Designing an antibody Fv against ribosomal protein bS6

The target was small ribosomal subunit protein bS6: MRHYEIVFMVHPDQSEQVPGMIERYTGAITEANGKIHRLEDWGRRQLAYPIQDLHKAHYVLMNVEAPAETIEELETAFRFNDAVLRNMVMRTKGAITEASPMAKAKDERDSRRGPAGDRSYDEANAEEIAE

The starting antibody, numbered sequentially along each chain, was: VH: QVQLQQSDAELVKPGASVKISCKASGYKSEFNFMHWVKQKPEQGLEWIGYILSGSGIIKYNEKFKGKATLTADKSSSTAYMQLNSLTSEDSAVYFCKMAQSNYWGQGTTLTVSS VL: DIVMTQSQKFMSTSLGNRVSVTCKASQNRNLYVAWFQQKPGQSPKTLIYSENKRASGVPDRFTGSGSGTDFTLTINNVQSEDLAEYFCQQQSYVPYTFGGGTKLEIK

Computed backbone of the complex, before any changes:
């Protein structure tokens, strides 16, 4: 069992599939005796650069504990699902359970008047694990 | 091994509300999809909705919007479904199902009788 | 909504035979389809889920197949304990609709 952080990006017109995708991916992990430590649905977000002429994507964050072969199955599923535009899978040192900066920023915006600056979730955790 | 224990059968009058519980045990993740399913006698299954504990995400079958309200209590690992404004059409067996474990509760029979 | 149709409500077979329970979707949307077994007086039990995987403890004689709009649960070497009703469900698009069920009788 190793710890992973997974981010995947879904075509915005396919947002209705996201709950089913989360359910299937987390199900594969739990069937392999893995655990889900954090799960965040970030919704549709503006892309910094267009992907296939798209300016938005639906982002999902998962922090999991799973066998490496289960993670390989997930990565394969991402690559062959046309609805998944991009994915990132990174090993982490341990369980991450605390809400991400993106989730905290969204909660503050929803409880306040105006938009908060988007906090880029990228490099702090991305450098721990290579494919 | 995951177990889902639902609350006992209910006999209620039309117009009342009920709250059915589904307690999960043996599941160590704080995040689970808890689905609710309706089965009338001699009829098929209908998906009511789910609640994703930990995040508070809820989705309903549009048919049950306004009829059912899904909630969860993370501290007790218990999901709830409240059914409002009951009629005889709501008489059924209601199941909870945890998707991550592929496990079903034992069912809760609701009888709405005038 | 995606309608899942199980055109046969009843099927009858003998021990040891091979049986195919079919389920047809109203739309071709690259669906993930699950299969459930329900014995009289019991809760449903998951047989097949995501990518035609068998749930834990389900015998090898149960297999799921299909693509597009046509999905099949195959039961090889039918046993007496397979007396049950079988349901398909699409799990890709809300609402997650079920088929109407197929009751299997064993003679």
């Amino acid at each position: 069992m190793r710890h992973y952080e997974i981010v995947f990006m879904v075509h915005p017109d396919q947002s209705e599939q996201v709950p089913g995708m989360i359910e299937r991916y987390t199900g594969a992990i739990t069937e392999a005796n893995g655990k889900i430590h954090r799960l965040e649905d970030w919704g549709r977000r503006q892309l910094a650069y267009p992907i296939q002429d798209l300016h938005k994507a639906h982002y999902v964050l998962m922090n999991v504990e799973a066998p490496a072969e289960t993670i390989e199955e997930l990565e394969t599923a991402f690559r062959f699902n046309d609805a998944v535009l991009r994915n990132m899978v990174m090993r982490t040192k341990g369980a991450i359970t605390e809400a991400s900066p993106m989730a905290k920023a969204k909660d503050e915006r929803d409880s306040r008047r105006g938009p908060a600056g988007d906090r880029s979730y990228d490099e702090a955790n991305a450098e721990e694990i290579a494919e | 091994q995951v177990q889902l224990q639902q609350s006992d059968a209910e006999l209620v009058k039309p117009g009342a509300s009920v709250k059915i519980s589904c307690k999960a045990s043996g599941y160590k993740s704080e995040f689970n999809f808890m689905h609710w399913v309706k089965q009338k006698p001699e009829q098929g299954l209908e998906w009511i909705g789910y609640i994703l504990s930990g995040s508070g995400i809820i989705k309903y079958n549009e048919k049950f919007k306004g009829k059912a309200t899904l909630t969860a209590d993370k501290s007790s690992s218990t999901a709830y479904m409240q059914l409002n404004s009951l009629t005889s059409e709501d008489s059924a067996v209601y199941f909870c199902k945890m998707a991550q474990s592929n496990y079903w509760g034992q069912g809760t029979t609701l009888t709405v009788s005038s | 909504d995606i309608v899942m149709t199980q055109s046969q409500k009843f099927m009858s077979t003998s021990l040891g035979n091979r049986v195919s329970v079919t389920c047809k979707a109203s739309q071709n949307r690259n669906l993930y389809v699950a299969w459930f077994q329900q014995k009289p007086g019991q809760s449903p039990k998951t047989l097949i889920y995501s990518e035609n995987k068998r749930a834990s403890g389900v015998p090898d004689r149960f297999t799921g197949s299909g693509s597009g709009t046509d999905f099949t649960l195959t039961i090889n070497n039918v046993q007496s304990e397979d007396l049950a009703e079988y349901f398909c469900q699409q799990q890709s698009y809300v609402p997650y609709t079920f088929g109407g069920g197929t009751k299997l009788e064993i003679k």

All structures and binding outcomes here were computed, and none was measured in an experiment.

The first design, heavy Y27F + F31W + L52N, was predicted to impair binding. Heavy Phe31 had lain against the target strand from Ile36 to Leu39, and heavy Leu52 against Leu39. The variant could not be docked reliably, so bulky tryptophan or polar asparagine can only be suspected of fitting poorly there.

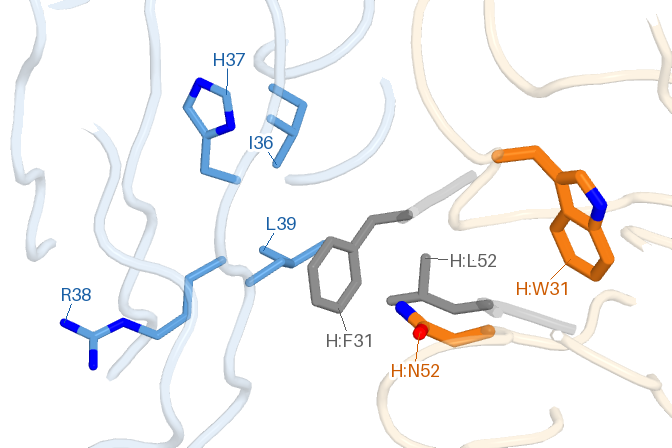
Heavy F31W + L52N overlaid on the earlier pose beside target Ile36 to Leu39, with old side chains gray, new ones orange and target residues blue. These views use one predicted model apiece and draw its polar contacts as dashes; the description keeps to bonds found in a majority of the models.

Heavy S101P with light Y32F + Q91T was predicted to improve binding and became the parent sequence. Light Tyr32 had packed against target Arg24. In a shifted pose, the less polar phenylalanine also reached Gln17, Gly20 and Met21, while light Glu51 gained a salt bridge to Arg24. Heavy Pro101 and light Thr91 made little contact, so the ring's broader packing was a plausible, though unisolated, cause.

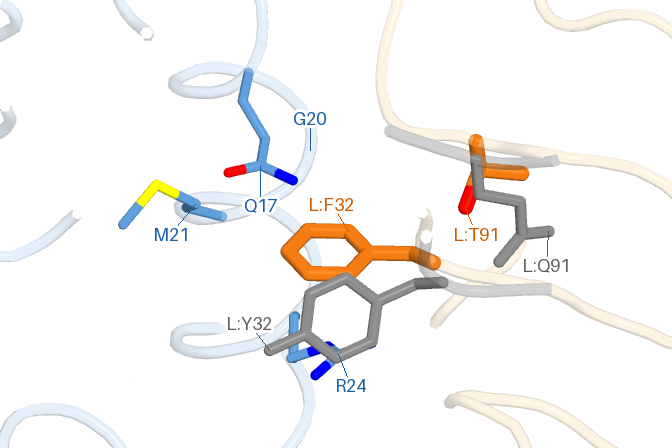
Light Y32F + Q91T with target Gln17, Gly20, Met21 and Arg24, the old binder overlaid on the new pose.

Light S92N + V94T also improved predicted binding, and both edits were carried forward. Light Asn92 kept serine's hydrogen bond to target Gln17, and light Tyr93 regained one, although light Asn30 and Phe32 lost their contacts with that residue. Light Thr94, like valine, had no lasting contact. These exchanges did not clearly explain the gain.

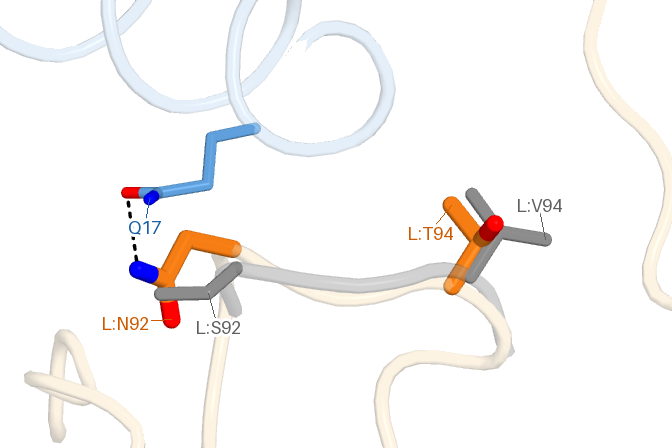
Light S92N + V94T near target Gln17.

Heavy F31I + F33D + A99G with light E51G was predicted to impair binding severely and gave no dependable pose. Heavy Phe33 had covered target Pro19, Ile22 and Glu23, and heavy Ala99 had also met Glu23. Aspartate probably suited this site badly, bringing negative charge toward a glutamate and a nonpolar patch.

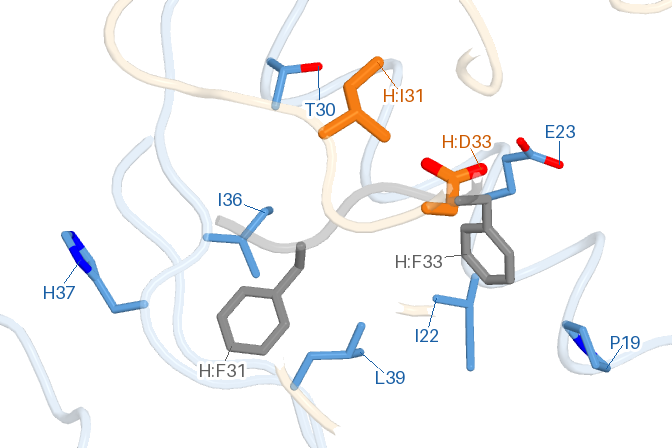
Heavy F31I + F33D overlaid on the earlier pose, near target Pro19, Ile22, Glu23, Ile36 and Leu39.

A large predicted loss also followed heavy S29N + F31I + F33I. Heavy Asn29 gained a hydrogen bond to the backbone of target Ile36, but the isoleucines covered less than the rings had. Heavy Ile31 retained only target Leu39, and heavy Ile33 only Ile22. The pose moved, and light Ser50 lost its hydrogen bond to target Arg24. Shrinking both rings apparently cost too much packing in this parent sequence.

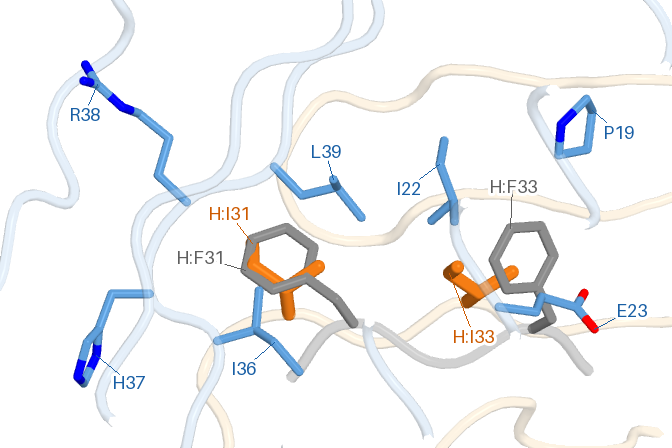
Heavy F31I + F33I with target Pro19, Ile22, Glu23 and Ile36 to Leu39.

Heavy F33V + L52Y with light S50Y was predicted to impair binding greatly. No trustworthy complex emerged. Valine offered less surface than heavy Phe33, while the tyrosines may have crowded target Leu39, which heavy Leu52 had only grazed, and Arg24, the partner of light Ser50.

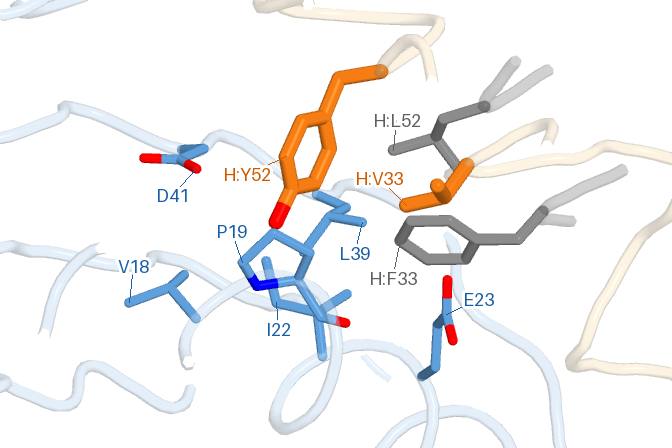
Heavy L52Y + F33V near target Pro19, Ile22, Glu23, Leu39 and Asp41.

With light Y49S + S50A, predicted binding was impaired. Light Tyr49, a framework residue, had hydrogen-bonded to target Glu31, and light Ser50 to Arg24. Serine was presumably too short to replace tyrosine, and alanine had no hydroxyl. Both bonds disappeared, and the shifted pose also cost light Phe32 its packing on target Gly20 and Met21.

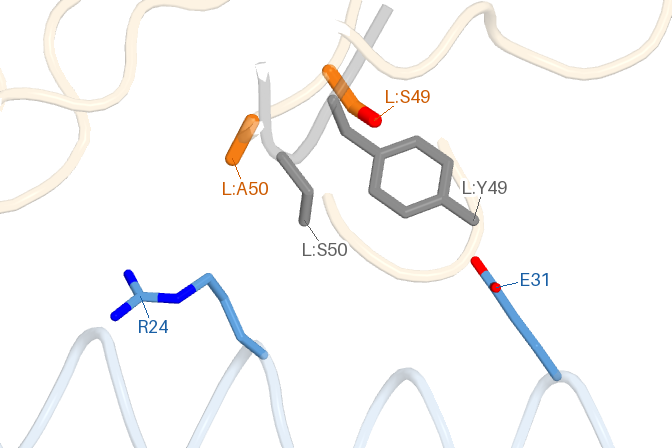
Light S50A + Y49S with target Arg24 and Glu31.

Light F32G + S50Q + Y96K sharply impaired predicted binding and left the pose uncertain. Glycine removed the ring that had spanned target Gly20, Met21 and Arg24, and glutamine replaced a small hydrogen-bonding partner of Arg24. Lysine brought a charge near target Pro19 and Gly20, which offered no countercharge. Any of these could have contributed.

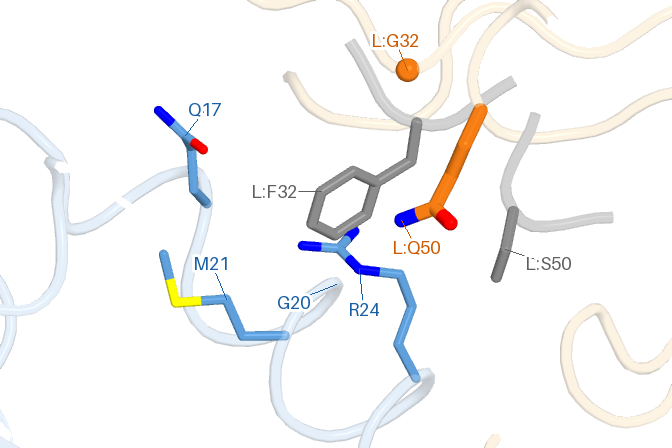
Light F32G + S50Q near target Gln17, Gly20, Met21 and Arg24.

Heavy F33M + A99K was likewise predicted to impair binding heavily, with no well-defined complex. Lysine might seem a good partner for target Glu23, but heavy Ala99 already sat against that residue, perhaps leaving no room for a long side chain. Flexible methionine may also have replaced heavy Phe33 poorly.

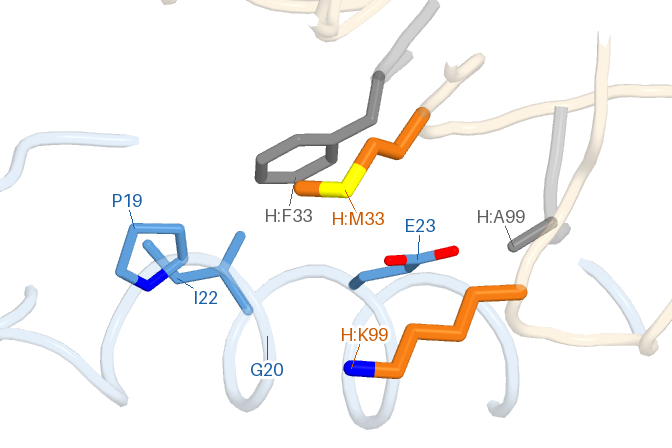
Heavy F33M + A99K near target Pro19, Gly20, Ile22 and Glu23.

For heavy S29R + F33H + L52G with light F32W, predicted binding fell steeply and docking was inconclusive. Histidine made the contact with target Pro19 and Ile22 more polar, and tryptophan may have been too large for the site beside Gly20 and Arg24. The other edits altered residues that had only brushed target Thr30 and Leu39.

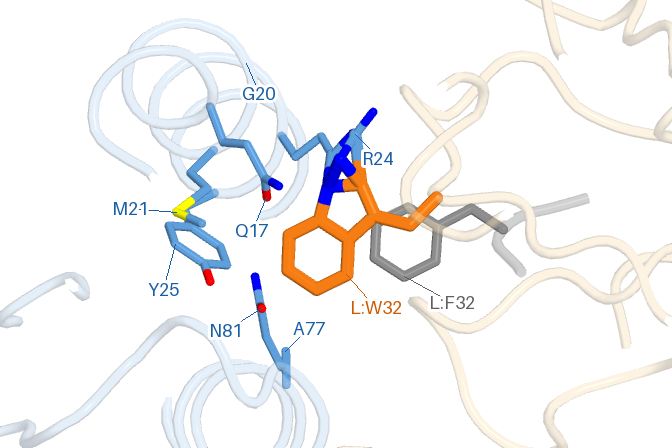
Light F32W near target Gln17, Gly20, Met21, Arg24 and Tyr25.

Heavy L52Q with light N92S left predicted binding essentially unchanged, and the parent sequence was kept. Heavy Gln52 skimmed target Leu39 as leucine had, and light Ser92 both bonded to and packed against Gln17. Added packing there may have offset the hydrogen bonds that light Tyr49, Ser50 and Tyr93 lost as the pose moved.

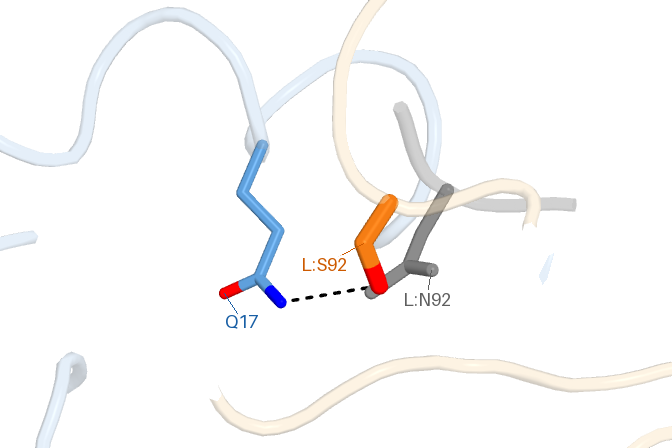
Light N92S beside target Gln17.

Heavy S29N + N32Y with light E51G + Y96F was predicted to improve binding and became the parent sequence. Light Tyr96 had only brushed target Pro19 and Gly20, whereas phenylalanine packed against them, as suits a nonpolar stretch of helix. In the adjusted pose, light Thr91 bonded through its backbone to target Arg24, and light Thr94 reached Pro19 and the Glu16 backbone. The heavy edits added little contact. The gain came despite losing the salt bridge from light Glu51 to Arg24 and some packing by light Phe32.

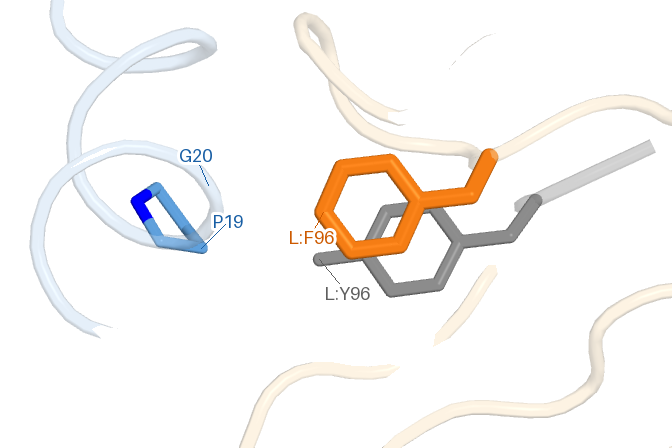
Light Y96F with target Pro19 and Gly20.

Heavy F33I + S55A further improved predicted binding and was retained. Heavy Ile33 kept contact with target Glu23 but lost Ile22, while heavy Ala55 packed on Leu39, a nonpolar partner that serine had only grazed. Heavy Tyr50 gained a hydrogen bond to the target Pro19 backbone, and heavy Lys59 a salt bridge to Asp41. F33I had earlier been part of a large predicted loss, so its effect probably depended on the surrounding residues and pose.

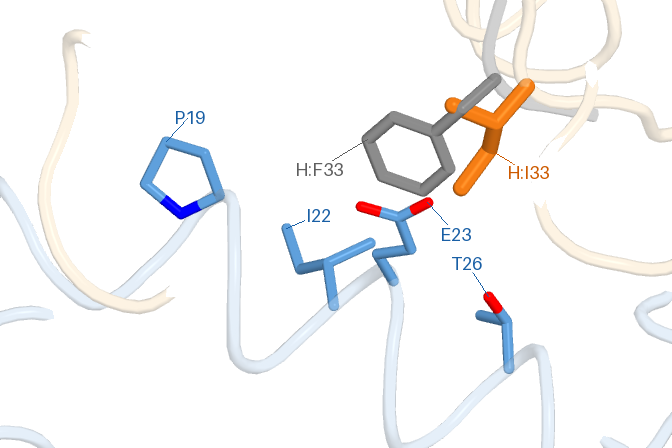
Heavy F33I near target Pro19, Ile22, Glu23 and Thr26.

Heavy E30P + F31I + L52V with light R29V was predicted to improve binding and was adopted. Heavy Pro30 packed against target Lys35, where glutamate had made no lasting contact. Heavy Ile31 kept target Ile36 and exchanged Thr26 for Arg38, while heavy Ile33 now reached Ile22. Heavy Val52 loosened the contact with Leu39, light Val29 lost a marginal one with Gln14, and the salt bridge to Asp41 disappeared. Closer nonpolar fit along the strand may have outweighed these losses.

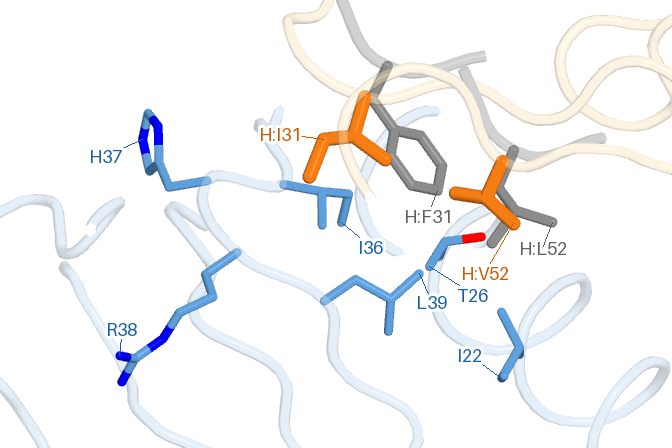
Heavy F31I + L52V with target Ile22, Thr26 and Ile36 to Leu39.

This design was the best overall, with a confidently modelled interface and far better predicted binding than the start. Its sequence was: VH: QVQLQQSDAELVKPGASVKISCKASGYKNPIYIMHWVKQKPEQGLEWIGYIVSGAGIIKYNEKFKGKATLTADKSSSTAYMQLNSLTSEDSAVYFCKMAQPNYWGQGTTLTVSS VL: DIVMTQSQKFMSTSLGNRVSVTCKASQNVNLFVAWFQQKPGQSPKTLIYSGNKRASGVPDRFTGSGSGTDFTLTINNVQSEDLAEYFCQQTNYTPFTFGGGTKLEIK

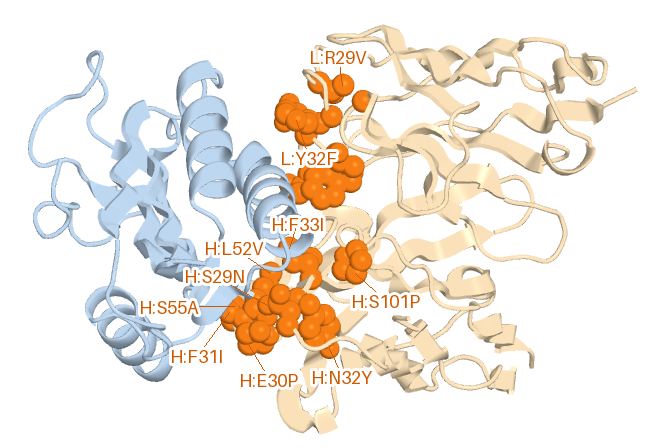
The final complex, with the target pale blue, the binder pale orange and side chains that differ from the start as orange spheres.

The predictions favored a binder that covered the target's helix from Glu16 to Glu31 and the adjoining strand from Lys35 to Asp41. On the helix, they favored phenylalanine at light 32 against Arg24 and at light 96 against Pro19 and Gly20. Hydrogen bonds surrounded this packing, from light Thr94 to Glu16, light Tyr93 to Gln17, heavy Tyr50 to the Pro19 backbone, heavy His35 to Glu23, and light Tyr49 and heavy Gln100 to Glu31. Heavy Ile33 and the small Ala99 lay against Glu23.

Along the strand, they favored nonpolar side chains at heavy 30, 31, 55 and 57, with heavy Asn29 bonding to the target backbone. The isoleucines at heavy 31 and 33 succeeded only after other edits had shifted the pose, and the salt bridges to Arg24 and Asp41 appeared dispensable. The predictions argued against charge at heavy 33, heavy 99 or light 96, tryptophan at heavy 31 or light 32, and removing light Phe32, Tyr49 or Ser50. Since every design combined edits, these preferences remain inferences about individual positions.